# A minibinder for a Cystobacterineae zinc-finger protein

The target is a transcription factor zinc-finger domain-containing protein from Cystobacterineae.

Target sequence: MDCPSCNVEMSDLEGDDQTLRKCGDCGGLWIDVADLNRVLLHNNLPGLESQGGKVDAEALTGQCPECQVDLVRVDGGDRQHPLHYDTCESCGGIFLESEFQDATDVKVAVEEIIAFFRHFGAKRKMAAL

Starting binder, a 63-residue minibinder: MKELLLRLMKEEGISERRGENAYRFVQRRPEFRNLSEKQLRILAKKSKEYGVVRVAFAIKYNQ

Predicted complex (target, then binder):
Amino acid sequence: MDCPSCNVEMSDLEGDDQTLRKCGDCGGLWIDVADLNRVLLHNNLPGLESQGGKVDAEALTGQCPECQVDLVRVDGGDRQHPLHYDTCESCGGIFLESEFQDATDVKVAVEEIIAFFRHFGAKRKMAAL
Amino acid sequence: MKELLLRLMKEEGISERRGENAYRFVQRRPEFRNLSEKQLRILAKKSKEYGVVRVAFAIKYNQ
């Protein structure tokens, strides 16, 4: 499974509740939306469906390592601290860019995910359906 | 479902490629295979701004 950013093979990090992939070159993380939601909810954060953020259709993204389709960028955070993630709309994979150096331990990678979404705009929700 | 979803997504200005990806997403996951016509219209209407993945999960778990 190749990193969407670097095109190098990612390493598997398996935990009790999730399977992650991590790029050894850029530190980026790949996680399925169902696993991501388990991590978020277990850590008292809203599931991804309750997070803010909007599609940035003009963003240049990599390709899904599973589906070989272009990822879609979702912009969040705030004006002074913008954040984004990329997602595959075909399979539900989520790519997080990261500069964490050597998180070969799944626990450290999970802490990185929690820290990211603590700041992403978790309290803003999409408009009611 | 496939033809309705793709048409609805096109009407909302979502590219054909993204519409086909959305169909694969809901087809791959058992929790989304039986979406109603009303739910498909919500999925198409909201996905341009918010993305298929989050909108699909909101439809399922927004209750």
């Amino acid at each position: 499974m190749d990193c969407p950013s670097c095109n190098v093979e990612m390493s598997d990090l398996e935990g009790d509740d999730q399977t992650l992939r991590k790029c050894g070159d850029c530190g980026g993380l790949w996680i399925d939306v169902a696993d991501l939601n388990r991590v978020l909810l277990h850590n008292n954060l809203p599931g991804l469906e309750s997070q803010g953020g909007k599609v940035d259709a003009e963003a240049l993204t990599g390709q899904c390592p599973e589906c070989q389709v272009d990822l879609v960028r979702v912009d969040g955070g705030d004006r002074q601290h913008p954040l984004h993630y990329d997602t595959c709309e075909s399979c539900g994979g989520i790519f997080l860019e990261s500069e964490f150096q050597d998180a070969t331990d799944v626990k450290v990678a999970v802490e990185e995910i929690i820290a990211f979404f603590r700041h992403f705009g978790a309290k803003r929700k999409m408009a009611a359906l | 479902m496939k033809e309705l979803l793709l048409r609805l997504m096109k009407e909302e200005g979502i590219s054909e490629r993204r519409g086909e990806n959305a169909y694969r997403f809901v087809q791959r996951r058992p929790e989304f295979r039986n979406l109603s016509e009303k739910q498909l219209r919500i999925l198409a209407k909201k996905s341009k701004e918010y993305g298929v993945v989050r909108v699909a999960f909101a439809i399922k778990y927004n209750q």

The structures described here, and the verdicts on binding drawn from them, were all computed; nothing was measured in a laboratory.

## Leucine in place of Val53

Modeling suggested that, upon placing leucine in place of Val53 in the starting design, the first template, the binder gained affinity for the target. Residue 53 sits on helix 4, where valine packed against target Val33 and Gly92. Leucine kept both contacts and added target Thr87, Glu89 and Ile94. The larger nonpolar side chain probably filled this mostly greasy patch better. Leu53 was carried into the template.

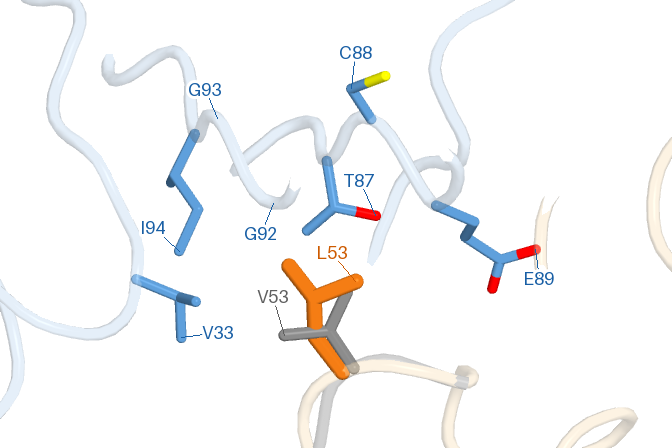
Leucine (orange) in place of Val53 (gray), with target residues including Val33, Thr87, Gly92 and Ile94 in blue. Throughout, dashed lines are the polar contacts of just the one model drawn; a bond that most other predictions lack is treated as absent in the text.

## Tryptophan in place of Arg18, methionine in place of Glu49

The affinity of the variant with tryptophan in place of Arg18 and methionine in place of Glu49, set against the running best, was predicted to come out far behind. On helix 2, Arg18 had formed a salt bridge with target Glu89; tryptophan kept a hydrogen bond there and packed on target Val72. On helix 3, methionine still packed on target Lys54 and kept the backbone hydrogen bond to Val55, but the salt bridge to Lys54 was gone. Losing two charge pairs may explain the drop, though the mutations cannot be separated. The template stayed unchanged.

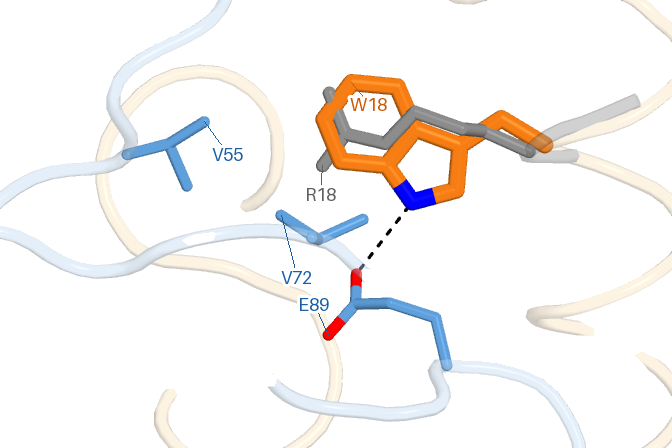
Tryptophan in place of Arg18, near target Val55, Val72 and Glu89.

## Glycine in place of Glu49, methionine in place of Leu53

As a result of glycine in place of Glu49 and methionine in place of Leu53, predicted affinity decreased by a wide margin. Glycine has no side chain to reach target Lys54, so both the packing and the salt bridge disappeared, while the backbone hydrogen bond to target Val55 survived. Methionine held most of leucine's contacts, losing only target Glu89. The missing charge at position 49 is the likelier cause, but this mutant does not prove it. Glu49 and Leu53 stayed in the template.

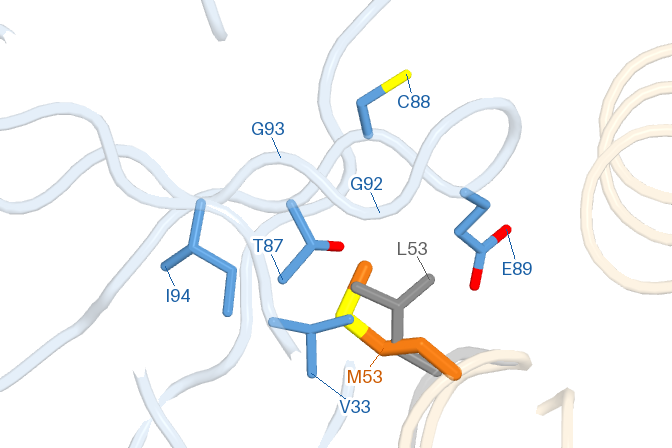
Methionine in place of Leu53, with target Val33, Thr87, Glu89, Gly92 and Ile94 among the residues drawn.

## Aspartate in place of Phe25

Modeling suggested that, upon placing aspartate in place of Phe25, the binder lost much of its affinity for the target. In the template, this helix 2 phenylalanine packed on target Val33, Ser90, Cys91 and Gly92, and its backbone hydrogen-bonded with that of Ser90. The mutant gave no trustworthy placement, so its own contacts cannot be read. A small, charged side chain is presumably a poor substitute for an aromatic ring in this pocket. Phe25 was kept.

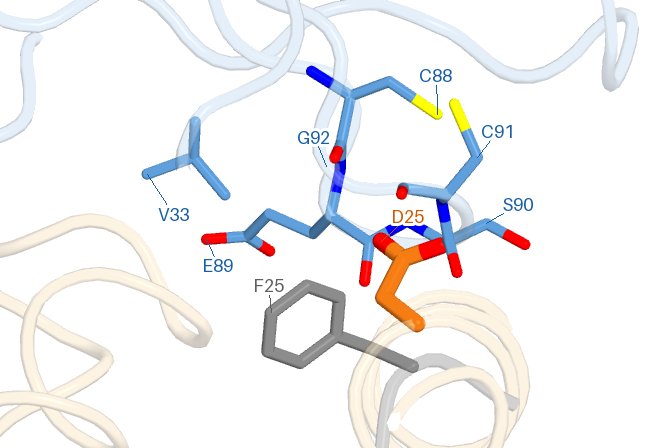
Aspartate in place of Phe25, laid onto the earlier design's pose, near target Val33, Ser90, Cys91 and Gly92.

## Glutamate in place of Arg54

The affinity of the variant with glutamate in place of Arg54, set against the running best, was predicted to come out about even. On helix 4, arginine had packed on target Leu48, Glu49 and Gly53 and hydrogen-bonded to the backbone of target Gln51, Gly52 and Gly53. Glutamate gave all that up except Leu48, and instead packed on and hydrogen-bonded to target Tyr85. It also no longer placed a positive charge near the loop, yet the new polar contact seems to have roughly paid for the old ones. The template kept Arg54.

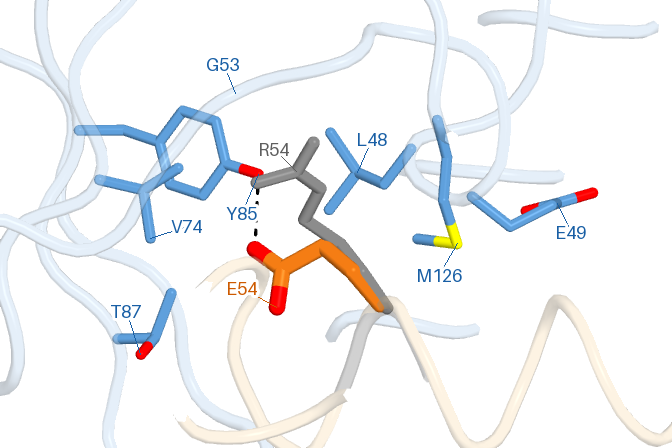
Glutamate in place of Arg54, with target Leu48, Glu49, Gly53 and Tyr85 among the residues drawn.

## Glutamate in place of Arg54, isoleucine in place of Phe57, phenylalanine in place of Ala58

As a result of glutamate in place of Arg54, isoleucine in place of Phe57 and phenylalanine in place of Ala58, predicted affinity increased. Glu54 again met target Leu48 and Tyr85. Ile57 kept only target Glu49, dropping Val33 and Ala34. Phe58 traded Leu129 for Ala127 and Ala128 while holding Glu49 and Met126, and nearby Lys46 gained a hydrogen bond to the backbone of target Ala127. Since glutamate alone had made little difference, the gain depended on the other two mutations, perhaps through the larger nonpolar surface at position 58. All three entered the template.

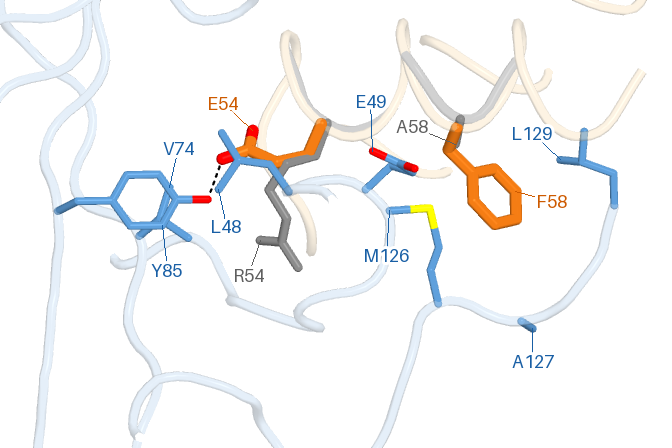
Glutamate in place of Arg54 and phenylalanine in place of Ala58, near target Leu48, Tyr85, Met126 and Ala127.

## Leucine in place of Val26

Modeling suggested that, upon placing leucine in place of Val26, the binder roughly retained its affinity for the target. Residue 26 lies on helix 2 but had no lasting contact with the target, before or after. Elsewhere, Arg28 picked up target Cys91 and Leu53 let go of target Ile94. With the side chain away from the interface, a small effect is unsurprising. Val26 remained in the template.

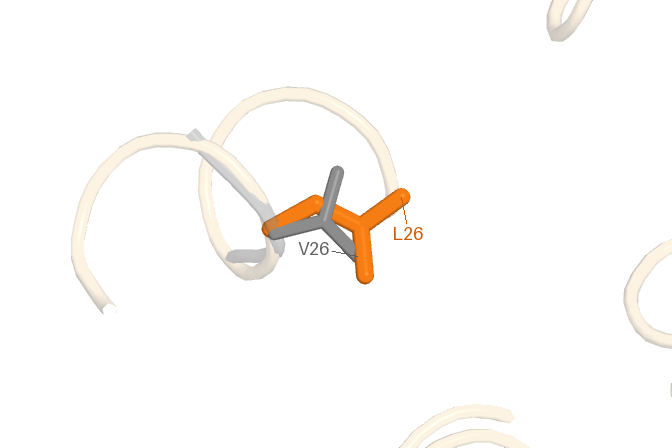
Leucine in place of Val26, with no target residue close enough to be drawn.

## Methionine in place of Ile42, isoleucine in place of Tyr50, leucine in place of Phe58

The affinity of the variant with methionine in place of Ile42, isoleucine in place of Tyr50 and leucine in place of Phe58, set against the running best, was predicted to come out far behind. Ile42, on helix 3, lost its packing on target Leu129. Tyr50, in the loop before helix 4, had packed on target Lys54 and Met126; isoleucine only grazed Gly53 and Val55. Leu58 kept target Glu49 but lost Met126, Ala127 and Ala128. Lys46 also lost its contacts with Ala127 and Leu129. Losing two aromatic rings around the target's C-terminal tail may be to blame, but the three mutations are entangled. None was carried forward.

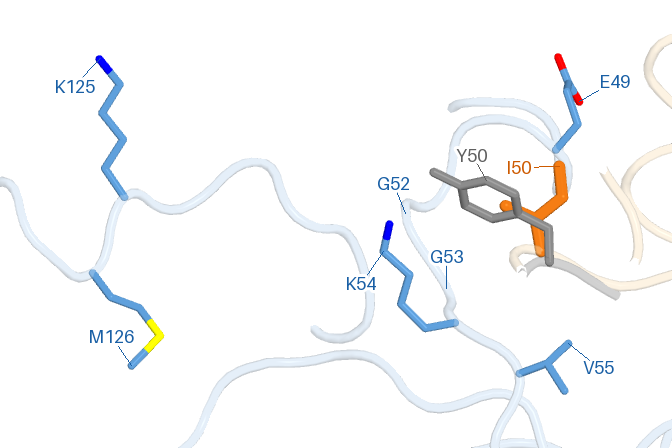
Isoleucine in place of Tyr50, with target Gly53, Lys54, Val55 and Met126 among the residues drawn.

## Methionine in place of Arg28, lysine in place of Tyr50

As a result of methionine in place of Arg28 and lysine in place of Tyr50, predicted affinity decreased. Arg28, on helix 2, had made only light contact with target Cys67, Ser90 and Cys91, and methionine kept just Ser90. Lysine lost tyrosine's packing on target Lys54 and Met126. Placing one positive charge near another, at target Lys54, is a plausible part of the problem, though the Arg28 mutation may have contributed. The template was unchanged.

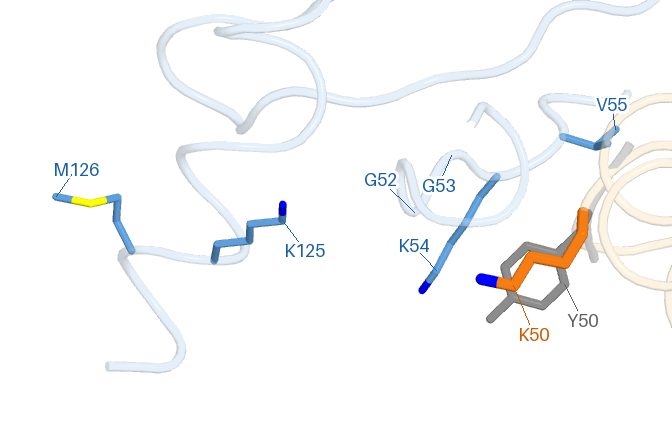
Lysine in place of Tyr50, with target Gly53, Lys54, Val55 and Met126 among the residues drawn.

## Phenylalanine in place of Arg29, glutamate in place of Lys46, tyrosine in place of Gln63

Modeling suggested that, upon placing phenylalanine in place of Arg29, glutamate in place of Lys46 and tyrosine in place of Gln63, the binder lost much of its affinity for the target. Arg29, in the loop after helix 2, gave up its salt bridge with target Asp32 and its hydrogen bond to the backbone of Cys91. Glu46 made no lasting contact where lysine had met Met126, Ala127 and Leu129. Tyr63 merely brushed Leu129. The lost charge pair at position 29 and the lost lysine contacts both fit the drop, and neither can be singled out. All three original residues stayed.

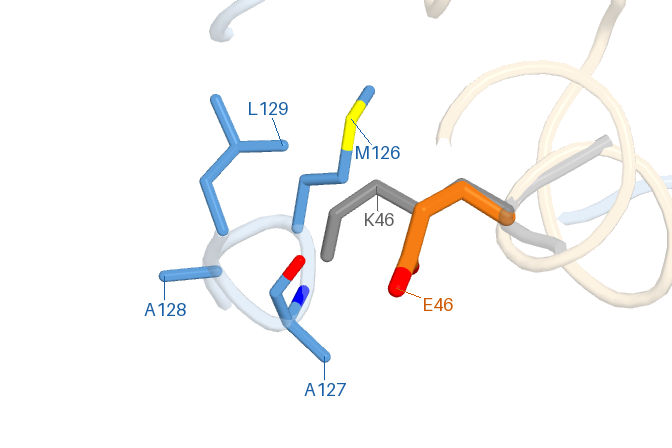
Glutamate in place of Lys46, near target Met126, Ala127, Ala128 and Leu129.

## Methionine in place of Arg18, glutamate in place of Ala22, glutamine in place of Arg24

The affinity of the variant with methionine in place of Arg18, glutamate in place of Ala22 and glutamine in place of Arg24, set against the running best, was predicted to come out far behind. All three residues lie on helix 2. Arg18 had paired with target Glu89, Ala22 lightly touched the same residue, and Arg24 lightly touched Ser90. The mutant had no reliable pose, so no new contacts can be described. Removing positive charge and adding negative charge beside target Glu89 would be expected to hurt. The template stood.

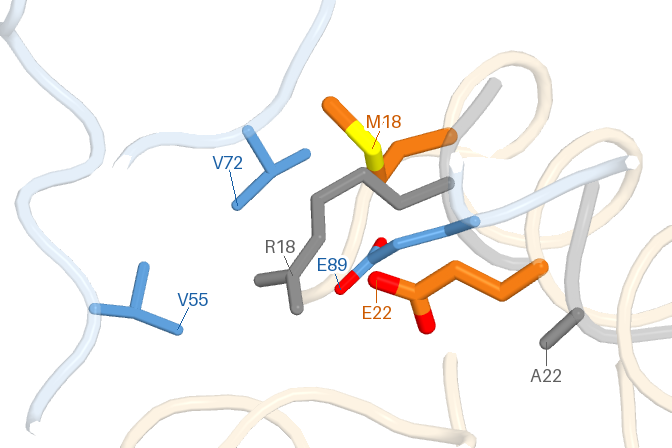
Methionine in place of Arg18 and glutamate in place of Ala22, laid onto the earlier design's pose, near target Val55, Val72 and Glu89.

## Leucine in place of Val26, phenylalanine in place of Lys60

As a result of leucine in place of Val26 and phenylalanine in place of Lys60, predicted affinity increased. Neither residue, one on helix 2 and the other on helix 4, had a lasting target contact before or after. The only listed change was Arg28 gaining target Cys91, which also appeared when Leu26 was tried alone without a clear benefit. The improvement therefore needed Phe60, alone or together with Leu26, but the contacts do not say why. Both mutations joined the template.

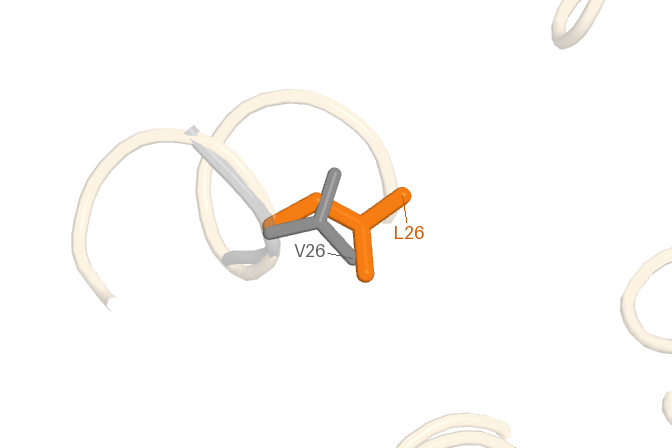
Leucine in place of Val26, with no target residue close enough to be drawn.

## Asparagine in place of Tyr50, phenylalanine in place of Ile57

Modeling suggested that, upon placing asparagine in place of Tyr50 and phenylalanine in place of Ile57, the binder lost much of its affinity for the target. Tyr50 now packed on target Gly52, Lys54 and Met126; asparagine only skimmed Gly53 and Val55. Phe57 exchanged target Glu49 for Val33. Ile42 and Lys46 also lost contacts with the target's tail. A small polar side chain probably cannot cover what tyrosine did, though Phe57 may share the blame. Tyr50 and Ile57 were kept.

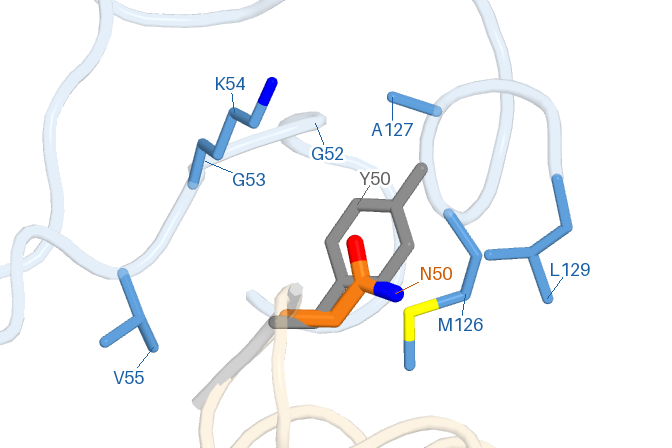
Asparagine in place of Tyr50, with target Gly53, Lys54, Val55 and Met126 among the residues drawn.

## Leucine in place of Glu54

The affinity of the variant with leucine in place of Glu54, set against the running best, was predicted to come out far behind. Leucine cannot hydrogen-bond through its side chain, so the link to target Tyr85 was lost, leaving only faint touches on Tyr85, Leu48 and their neighbors. Lys46 and Tyr50 also lost contacts, although Ile57 gained Val33 and Leu48. Loss of a polar partner for Tyr85 is the likely reason. Glu54 stayed.

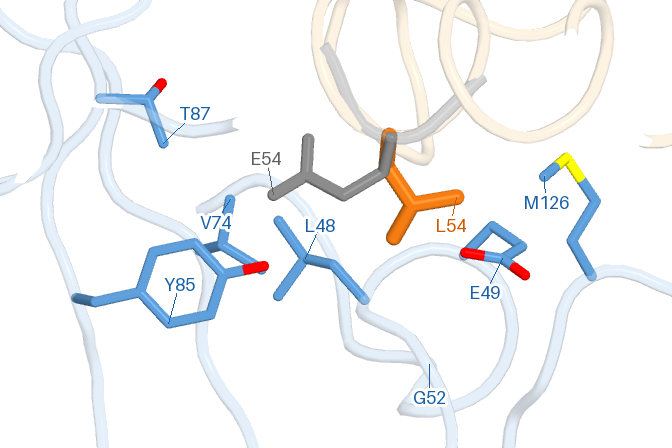
Leucine in place of Glu54, with target Leu48, Glu49, Tyr85 and Met126 among the residues drawn.

## Arginine in place of Glu54

As a result of arginine in place of Glu54, predicted affinity decreased. Arginine still hydrogen-bonded to target Tyr85, packed on Leu48 and Gly53, and regained hydrogen bonds to the backbone of Gln51, Gly52 and Gly53. Contacts at this position therefore do not explain the decline. The visible losses were nearby: Lys46 lost target Met126 and Ala127, and Tyr50 lost Gly52. The template kept glutamate.

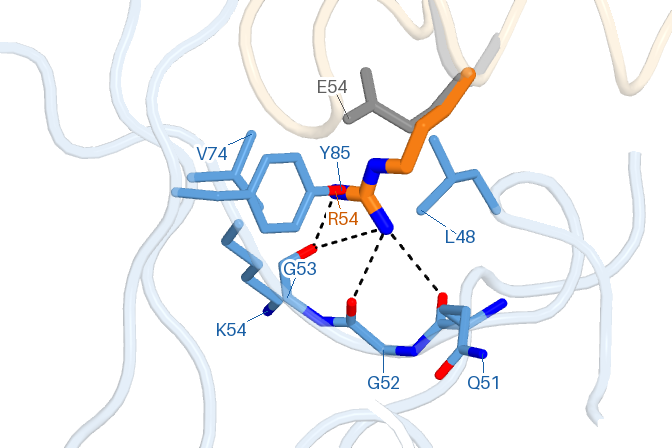
Arginine in place of Glu54, with target Leu48, Gln51, Gly52, Gly53 and Tyr85 among the residues drawn.

## Leucine in place of Tyr50

Modeling suggested that, upon placing leucine in place of Tyr50, the binder lost much of its affinity for the target. This mutation stood alone, so the effect belongs to position 50. Leucine barely met target Gly53 and Val55, giving up Gly52, Lys54 and Met126, and Ile42 and Lys46 lost tail contacts too. Leucine is nonpolar but lacks tyrosine's reach and aromatic ring, which probably matter here. Tyr50 was retained.

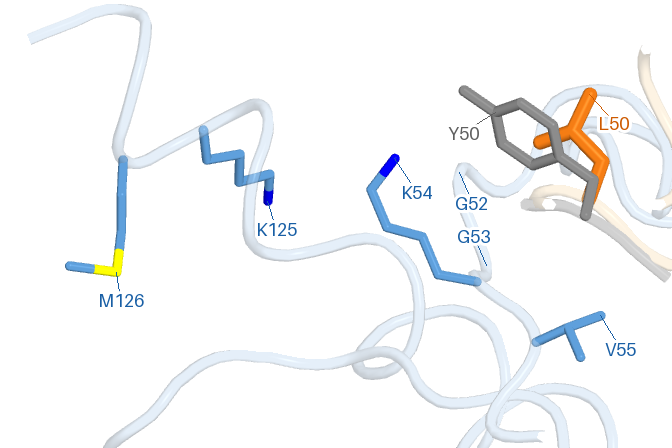
Leucine in place of Tyr50, with target Gly53, Lys54, Val55 and Met126 among the residues drawn.

## Tyrosine in place of Arg24, tyrosine in place of Arg28, valine in place of Ile57

The affinity of the variant with tyrosine in place of Arg24, tyrosine in place of Arg28 and valine in place of Ile57, set against the running best, was predicted to come out far behind. Arg24 had only brushed target Ser90, whereas Arg28 hydrogen-bonded to the Ser90 backbone and packed on Cys91. Ile57 packed on target Glu49. No dependable pose emerged, so the replacements' contacts are unknown. Losing two positive charges from helix 2 may have mattered, but the blame cannot be divided. The template was unchanged.

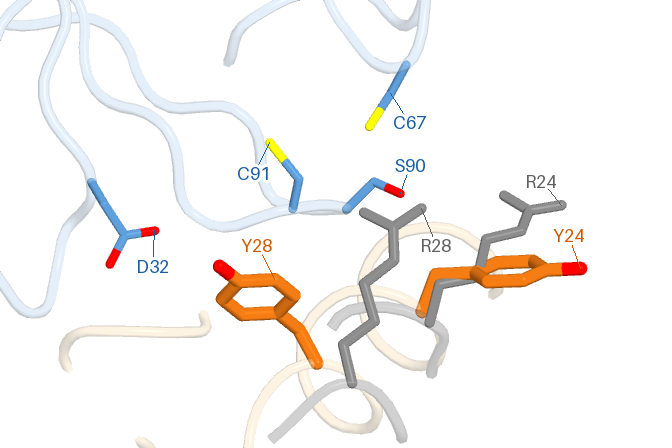
Tyrosine in place of Arg28 and of Arg24, laid onto the earlier design's pose, near target Asp32, Cys67, Ser90 and Cys91.

## Methionine in place of Glu54

As a result of methionine in place of Glu54, predicted affinity decreased by a wide margin. Methionine packed on target Glu49, Gly52 and Met126, but lost Leu48 and both contacts with Tyr85. Lys46 lost its hydrogen bond to the Ala127 backbone, and Tyr50 lost Gly52 and Lys54. As with leucine, a nonpolar side chain probably could not replace the polar link to Tyr85. Glu54 remained.

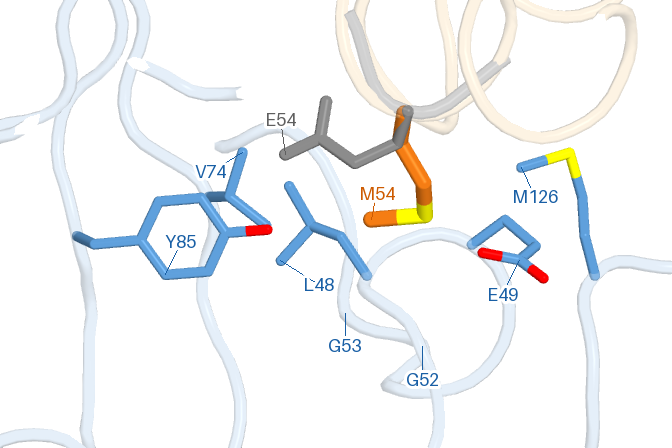
Methionine in place of Glu54, with target Leu48, Glu49, Gly52, Tyr85 and Met126 among the residues drawn.

## The best design

The best design carried Leu26, Leu53, Glu54, Ile57, Phe58 and Phe60, and its predicted affinity was far better than that of the starting binder.

Final binder sequence: MKELLLRLMKEEGISERRGENAYRFLQRRPEFRNLSEKQLRILAKKSKEYGVLEVAIFIFYNQ

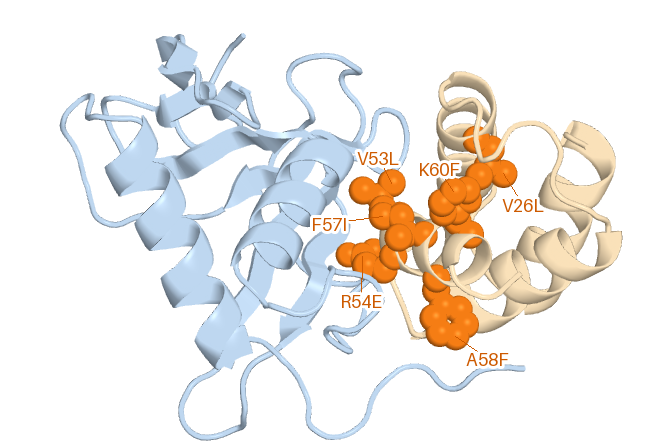
The whole final complex, with the target pale blue, the binder pale orange and the side chains that differ from the start as orange spheres.

## What this target wants from a binder

The predictions favor a binder that combines aromatic and nonpolar packing with well-placed charge. The clearest evidence concerns three positions tested alone. Position 25 wants phenylalanine, against target Val33 and the Ser90 to Gly92 stretch; aspartate was strongly disfavored. Position 50 wants tyrosine, over target Lys54 and Met126. Leucine alone failed there by a wide margin, and isoleucine, lysine and asparagine also fell behind in combinations. Position 53 favors leucine over valine, in the patch around target Val33 and Gly92.

Position 54 depends on its surroundings. Arginine and glutamate were nearly equal early on, but once Ile57, Phe58 and the later changes were present, glutamate was preferred over arginine and strongly preferred over leucine or methionine. A polar partner for target Tyr85 seems useful, though not sufficient.

Other lessons are less certain because mutations came together. Keeping Arg18 opposite target Glu89, Arg29 opposite Asp32 and Glu49 opposite Lys54 looks prudent, as does keeping Lys46 near the target's tail. Phenylalanine at 58 came with a gain, and its replacement by leucine came with a loss, but never in isolation. Phe60 helped without touching the target, for reasons the contacts leave open. The main things to avoid are nonpolar side chains at 54, anything tried so far in place of tyrosine at 50, and casual removal of the charges that face opposite charges on the target.